User: The target is a predicted GNAT-family N-acyltransferase from Sharpea, possibly one domain of it.

Target sequence: MIKEIEYNQEVHDLVLEVFEACIAKDYSMAGQAYFKTVLEEYDYLNSHHVFYGLFEKDKLVGVIGYQDDVITFFYVRKDFQKKGYGRQLIAYVLKKMKGEYVYVDASPYALAIYEHLGFKKMEEMKTVDGIKTISMVYGGER

Starting nanobody, numbered sequentially along the chain: QVQLQESGGGLVQAGGSLRLSCAASGNSFYLVYLGWYRQAPGKEREFVAAIIVRGITDYADSVKGRFTISRDNAKNTVYLQMNSLKPEDTAVYYCASALGRYWGQGTQVTVSS

Predicted structure:
Amino acid sequence: MIKEIEYNQEVHDLVLEVFEACIAKDYSMAGQAYFKTVLEEYDYLNSHHVFYGLFEKDKLVGVIGYQDDVITFFYVRKDFQKKGYGRQLIAYVLKKMKGEYVYVDASPYALAIYEHLGFKKMEEMKTVDGIKTISMVYGGER
Amino acid sequence: QVQLQESGGGLVQAGGSLRLSCAASGNSFYLVYLGWYRQAPGKEREFVAAIIVRGITDYADSVKGRFTISRDNAKNTVYLQMNSLKPEDTAVYYCASALGRYWGQGTQVTVSS
Repeated sequence: MIKEIEYNQEVHDLVLEVFEACIAKDYSMAGQAYFKTVLEEYDYLNSHHVFYGLFEKDKLVGVIGYQDDVITFFYVRKDFQKKGYGRQLIAYVLKKMKGEYVYVDASPYALAIYEHLGFKKMEEMKTVDGIKTISMVYGGER
Repeated sequence: QVQLQESGGGLVQAGGSLRLSCAASGNSFYLVYLGWYRQAPGKEREFVAAIIVRGITDYADSVKGRFTISRDNAKNTVYLQMNSLKPEDTAVYYCASALGRYWGQGTQVTVSS
């Protein structure tokens, strides 16, 4: 089920796997290098984020992380996508996060699931150094 | 989302020193890689220096040996110590994160001969 976890090698490998399979195509080589550099900073990530893992029969299949009012990590193993696990993870942390509003910088990969759950776009989709994202907000009715 | 606020710019004579500071806040994912760029009038922004959380640094050749970048990870504050300043260092200096994804407002550095 869903439980609080630390960012460790198992989480790192899941995030990297999903990134390579689903997200990297929207990143330049420099953007991919930056993303991968961030993933190596275990202590820094743990000191600033709260992480939750979704487990199915003791296998980690998804991870979500947040800092303050911002969802900063959201990844579900490709073979477990479109089965409601992403929705479960987001719904779970929305109950934990205390701010009136919750923010995310969504990649094209996750845009549809955030919109389905009631997140609204705050701006046009933008590309900076080959990283394509759009800022979104959820609020008011938690 | 990230906020970056520079300070420490000003007017200094050639050969002098200045120390720039940048207070960073927000999504720590974008704060792993912090750095400085600069832009002189009529020129493109150019890379000056960068530092990651673990303290690994990188410098433009034009500033190596004269500038030193450092950071305080607890405060997410980055510093640029600029020594042996030259008139060609005159520019607006920008704090930047995530390879230029977020930028501060900039601080003017003017080096007189």

Expert: All structures and outcomes here come from computation, not from experiment.

User: What do the nanobody replacements F29N in CDR1 and A98G in CDR3 do together?

Expert: They bring a predicted gain and become the baseline. Like the phenylalanine, N29 packs against target V38 and F73. It gives up target F35 but adds hydrogen bonds to target H49 and the T72 backbone, suggesting that this site rewards a polar group. G98 loses most of alanine's contact with target Y34. Neither replacement can take the credit alone.

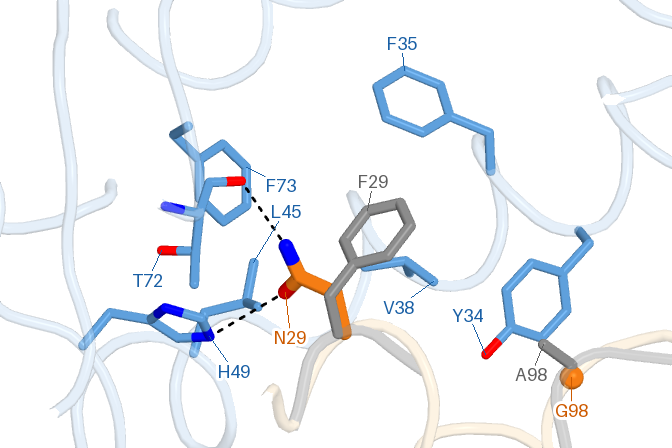
F29N and A98G near target Y34, V38, H49, T72 and F73, with old side chains gray, new ones orange and target residues blue. Here and below, any dashes link polar atoms that lie close in one sampled model; the text counts only contacts that most of the models share.

User: What about N29F with V53I in CDR2?

Expert: This mutant scores below the baseline. Restoring phenylalanine removes the hydrogen bonds to target H49 and T72, while I53 touches target E41 and Y44 just as valine does. The lost bonds are a plausible cause, though V53I may contribute.

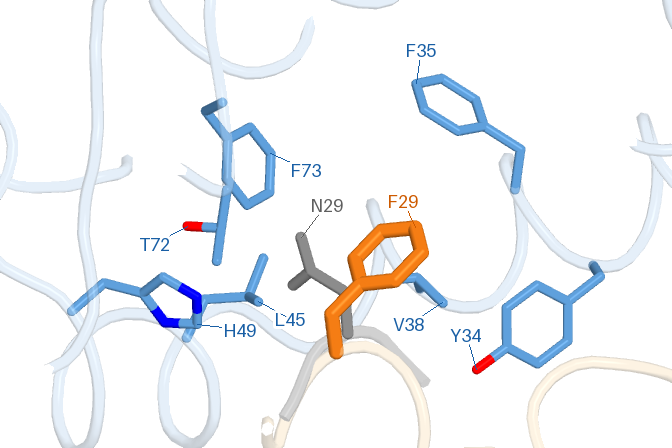
N29F with target V38, H49, T72 and F73.

User: And R101A in CDR3?

Expert: It is predicted to be advantageous and is carried forward. Arginine's hydrogen bond to target T133 goes, but the backbones of nanobody A101 and L99 now bond to target D129, and nanobody Y30 and Y102 rest against target V128. Shedding the long side chain may let the loop settle closer.

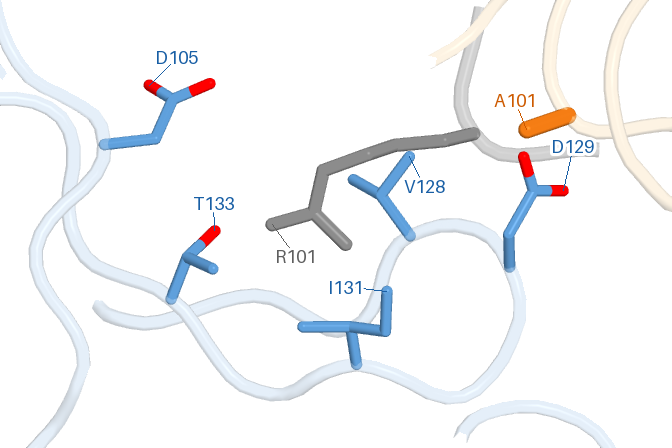
R101A with target V128, D129 and T133.

User: How does L31Q in CDR1 fare?

Expert: It gives a predicted loss. Both leucine and glutamine only graze target Y34 and Y44, although nanobody framework residue N73 loses its packing on target Y44. The effect may be indirect, through the shape of CDR1.

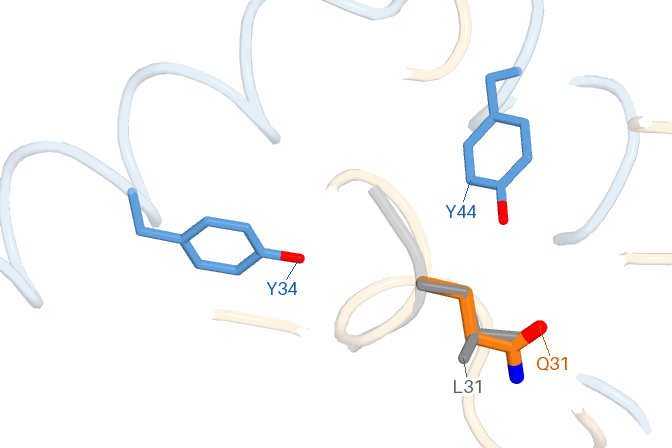
L31Q with target Y34 and Y44.

User: What happens with Y30P?

Expert: The mutant scores far below the baseline, with no reliable binding pose. Nanobody Y30 hydrogen-bonds to target D105, packs against target V128 and bonds through its backbone to target Y34. Proline lacks both the phenol group and a backbone NH, so it probably cannot sustain this arrangement.

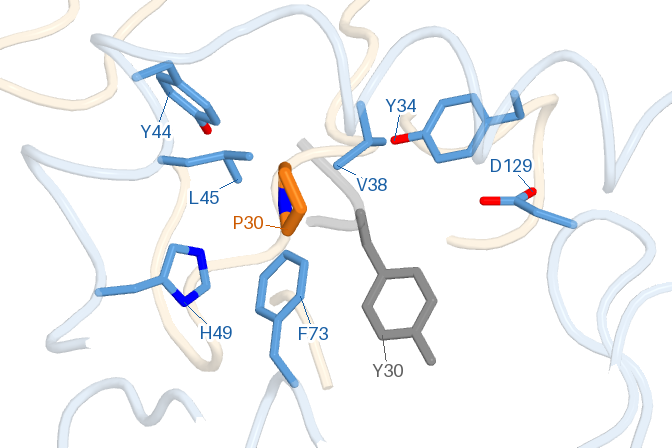
Y30P overlaid on the baseline pose, with target Y34, V38, F73 and D129.

User: And G26V together with S28I, both in CDR1?

Expert: The predicted loss is large, and the placement becomes uncertain. In the baseline, G26 bonds through its backbone to target Q67, while S28 nestles against target Y44 and H48 and hydrogen-bonds to target H49 and Q67. Isoleucine has no hydroxyl, and either branched side chain could crowd the loop.

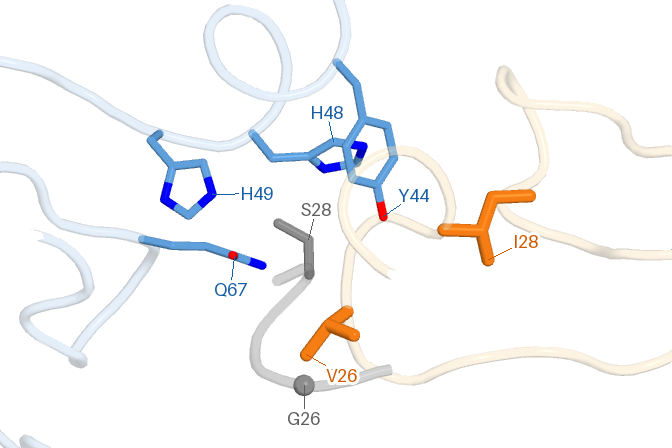
S28I and G26V overlaid on the baseline pose, with target Y44, H48, H49 and Q67.

User: What does N27R with L31N give?

Expert: The pair is predicted to be highly damaging, leaving no dependable pose. Nanobody N27 only brushes target H49, Q67, V70 and T72, and L31 also makes little contact. The contacts do not explain the result or show which replacement is responsible.

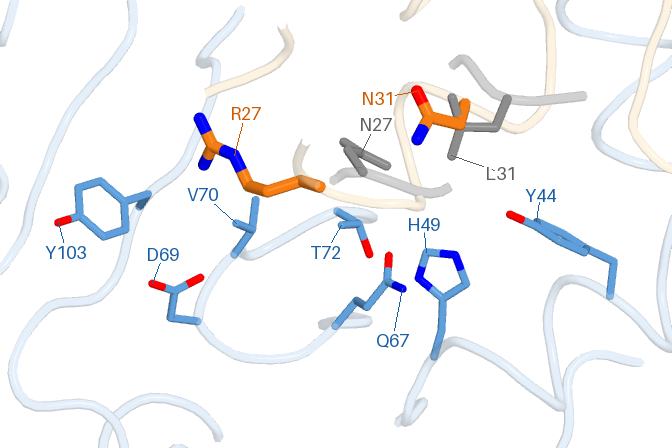
N27R and L31N with target Y44, H49, Q67, V70 and T72.

User: How about G100N in CDR3?

Expert: It scores above the baseline and takes its place. Asparagine, like glycine, hardly touches target D129, and nanobody Y33 loses its packing on target T37. The contacts offer no explanation for the gain.

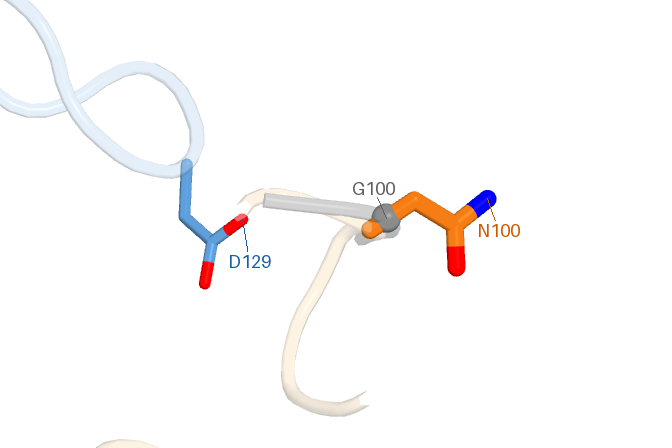
G100N with target D129.

User: What comes of S28N with L31I?

Expert: A large predicted loss follows, and the nanobody cannot be placed with confidence. Asparagine is polar but larger than serine, so it may not fit where S28 bonds to target H49 and Q67. The share due to L31I, at a position with little target contact, is unknown.

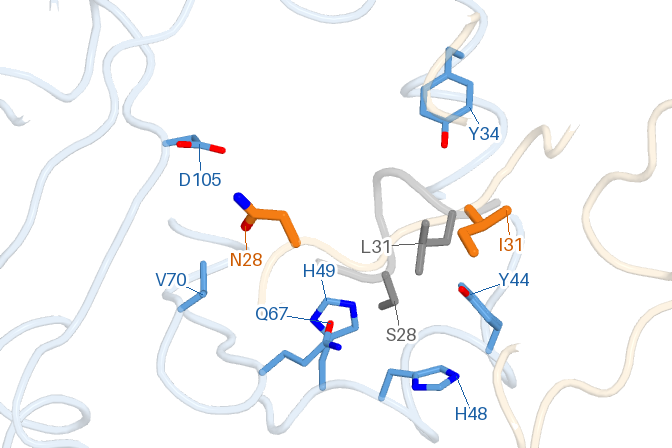
S28N and L31I overlaid on the baseline pose, with target Y34, Y44, H48, H49 and Q67.

User: And G98L?

Expert: That is predicted to be damaging. Glycine lies lightly against target Y34 and D129, whereas leucine finds no lasting contact. Nanobody L99 also loses its backbone bond to target D129, and nanobody Y102 leaves target V128, so the added bulk probably shifts CDR3.

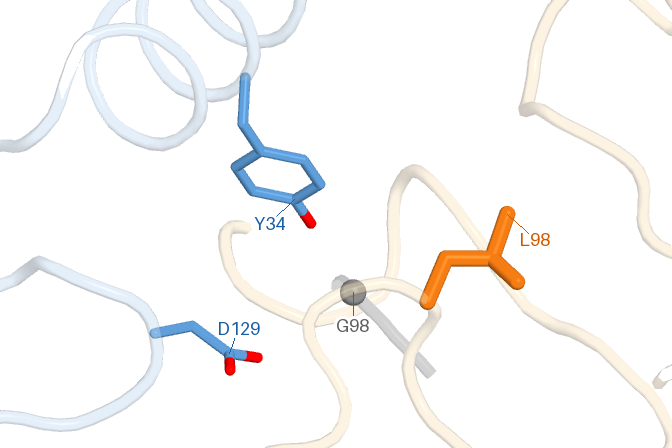
G98L with target Y34 and D129.

User: What does V32P in CDR1 do?

Expert: It scores far below the baseline and yields no trustworthy pose. Valine sits against a hydrophobic patch of target Y34, V38 and Y44 and makes a backbone hydrogen bond to Y34. Proline's ring restricts the backbone and removes its NH, which could disturb both interactions.

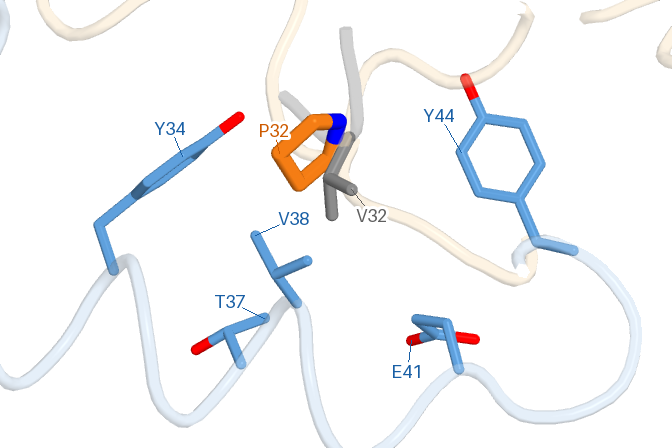
V32P overlaid on the baseline pose, with target Y34, V38 and Y44.

User: How does N100H compare?

Expert: The result is a predicted loss. Histidine makes a backbone hydrogen bond to target D129, which asparagine hardly reaches. The contacts therefore do not account for the outcome, and an extra bond need not mean a better design.

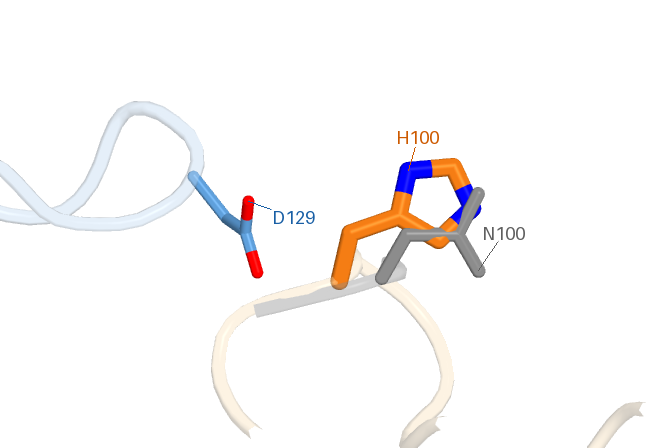
N100H with target D129.

User: What about G26D with S28L?

Expert: This mutant is predicted to be severely damaging, with its position on the target unresolved. Leucine cannot supply serine's side-chain bonds to target H49 and Q67, and aspartate adds charge where glycine's backbone meets Q67. Either could be at fault.

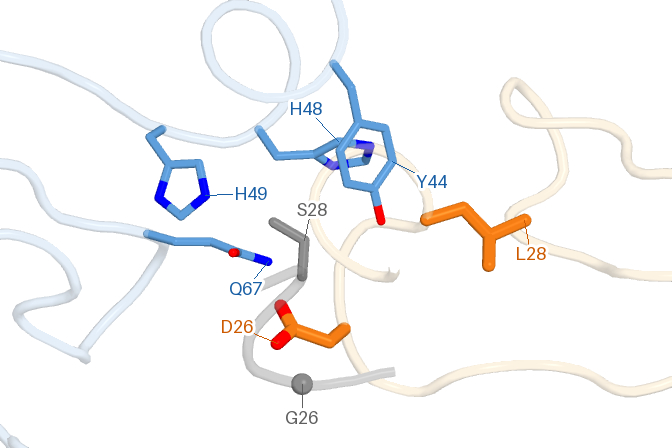
S28L and G26D overlaid on the baseline pose, with target Y44, H48, H49 and Q67.

User: And S28G alone?

Expert: It brings a large predicted loss. Glycine keeps the backbone bonds to target Y44 and Q67 but loses serine's side-chain bonds to H49 and Q67 and its packing on Y44 and H48. Nanobody V32 also parts from target Y34. Smallness alone seems insufficient, and the hydroxyl probably helps anchor the loop.

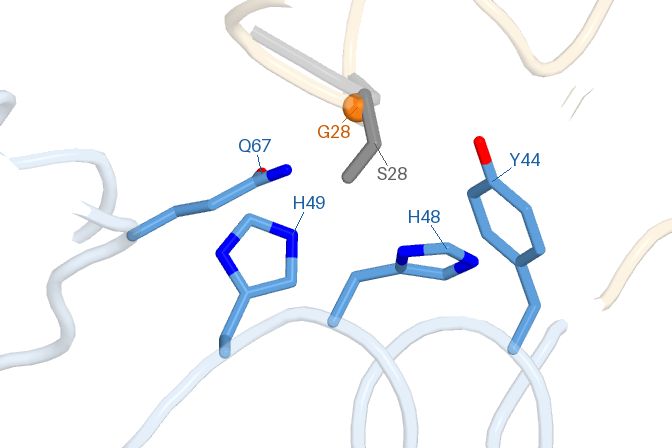
S28G with target Y44, H48, H49 and Q67.

User: What happens when S28L is paired with A101N?

Expert: The pair scores far below the baseline, without a credible pose. Leucine again removes the hydroxyl that bonds to target H49 and Q67, in line with the other losses at position 28. Whether asparagine could keep A101's backbone bond to target D129 remains open.

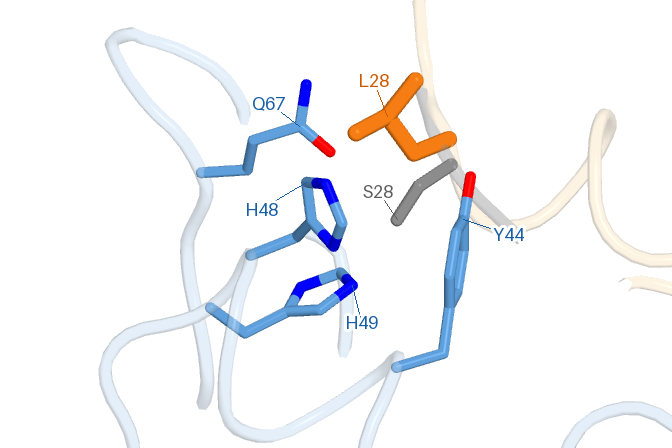
S28L with target Y44, H48, H49 and Q67.

User: And N27W?

Expert: The predicted loss is large, and no convincing pose emerges. Asparagine makes only glancing contact with target H49, Q67, V70 and T72. Since the mutant containing N27R also falls far, there may be little room for a big side chain here.

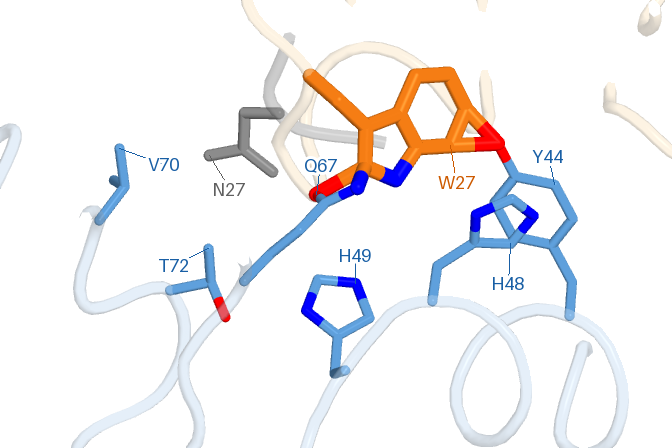
N27W with target H49, Q67, V70 and T72.

User: Which design is best overall?

Expert: The one carrying F29N, A98G, R101A and G100N. It scores far above the starting nanobody, and its predicted interface is of moderate confidence.

Final sequence: QVQLQESGGGLVQAGGSLRLSCAASGNSNYLVYLGWYRQAPGKEREFVAAIIVRGITDYADSVKGRFTISRDNAKNTVYLQMNSLKPEDTAVYYCASGLNAYWGQGTQVTVSS

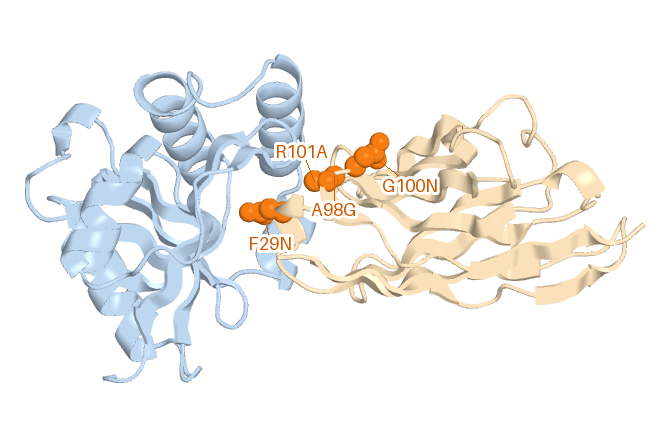
The whole final complex, with the target pale blue, the nanobody pale orange and side chains that differ from the start as orange spheres.

User: What does this target want from a binder?

Expert: The predictions favor an interface led by CDR1. That means a small hydroxyl side chain at 28 for target H49 and Q67, a compact amide at 29 for target H49 and T72, tyrosine at 30 for target D105, and hydrophobic valine at 32 against target Y34, V38 and Y44.

In CDR3 they favor small residues at 98 and 101 and asparagine at 100, with L99 and A101 reaching target D129 through their backbones and Y102 resting on target V128. Nanobody R54 forms a salt bridge with target E41, and nanobody V53, N73 and N76 pack against target Y44, though none of these is varied alone.

The predictions argue against proline at 30 or 32, bulk at 27 or 98, and replacing S28. G26 and L31 also look best left alone, although G26 changes only alongside S28.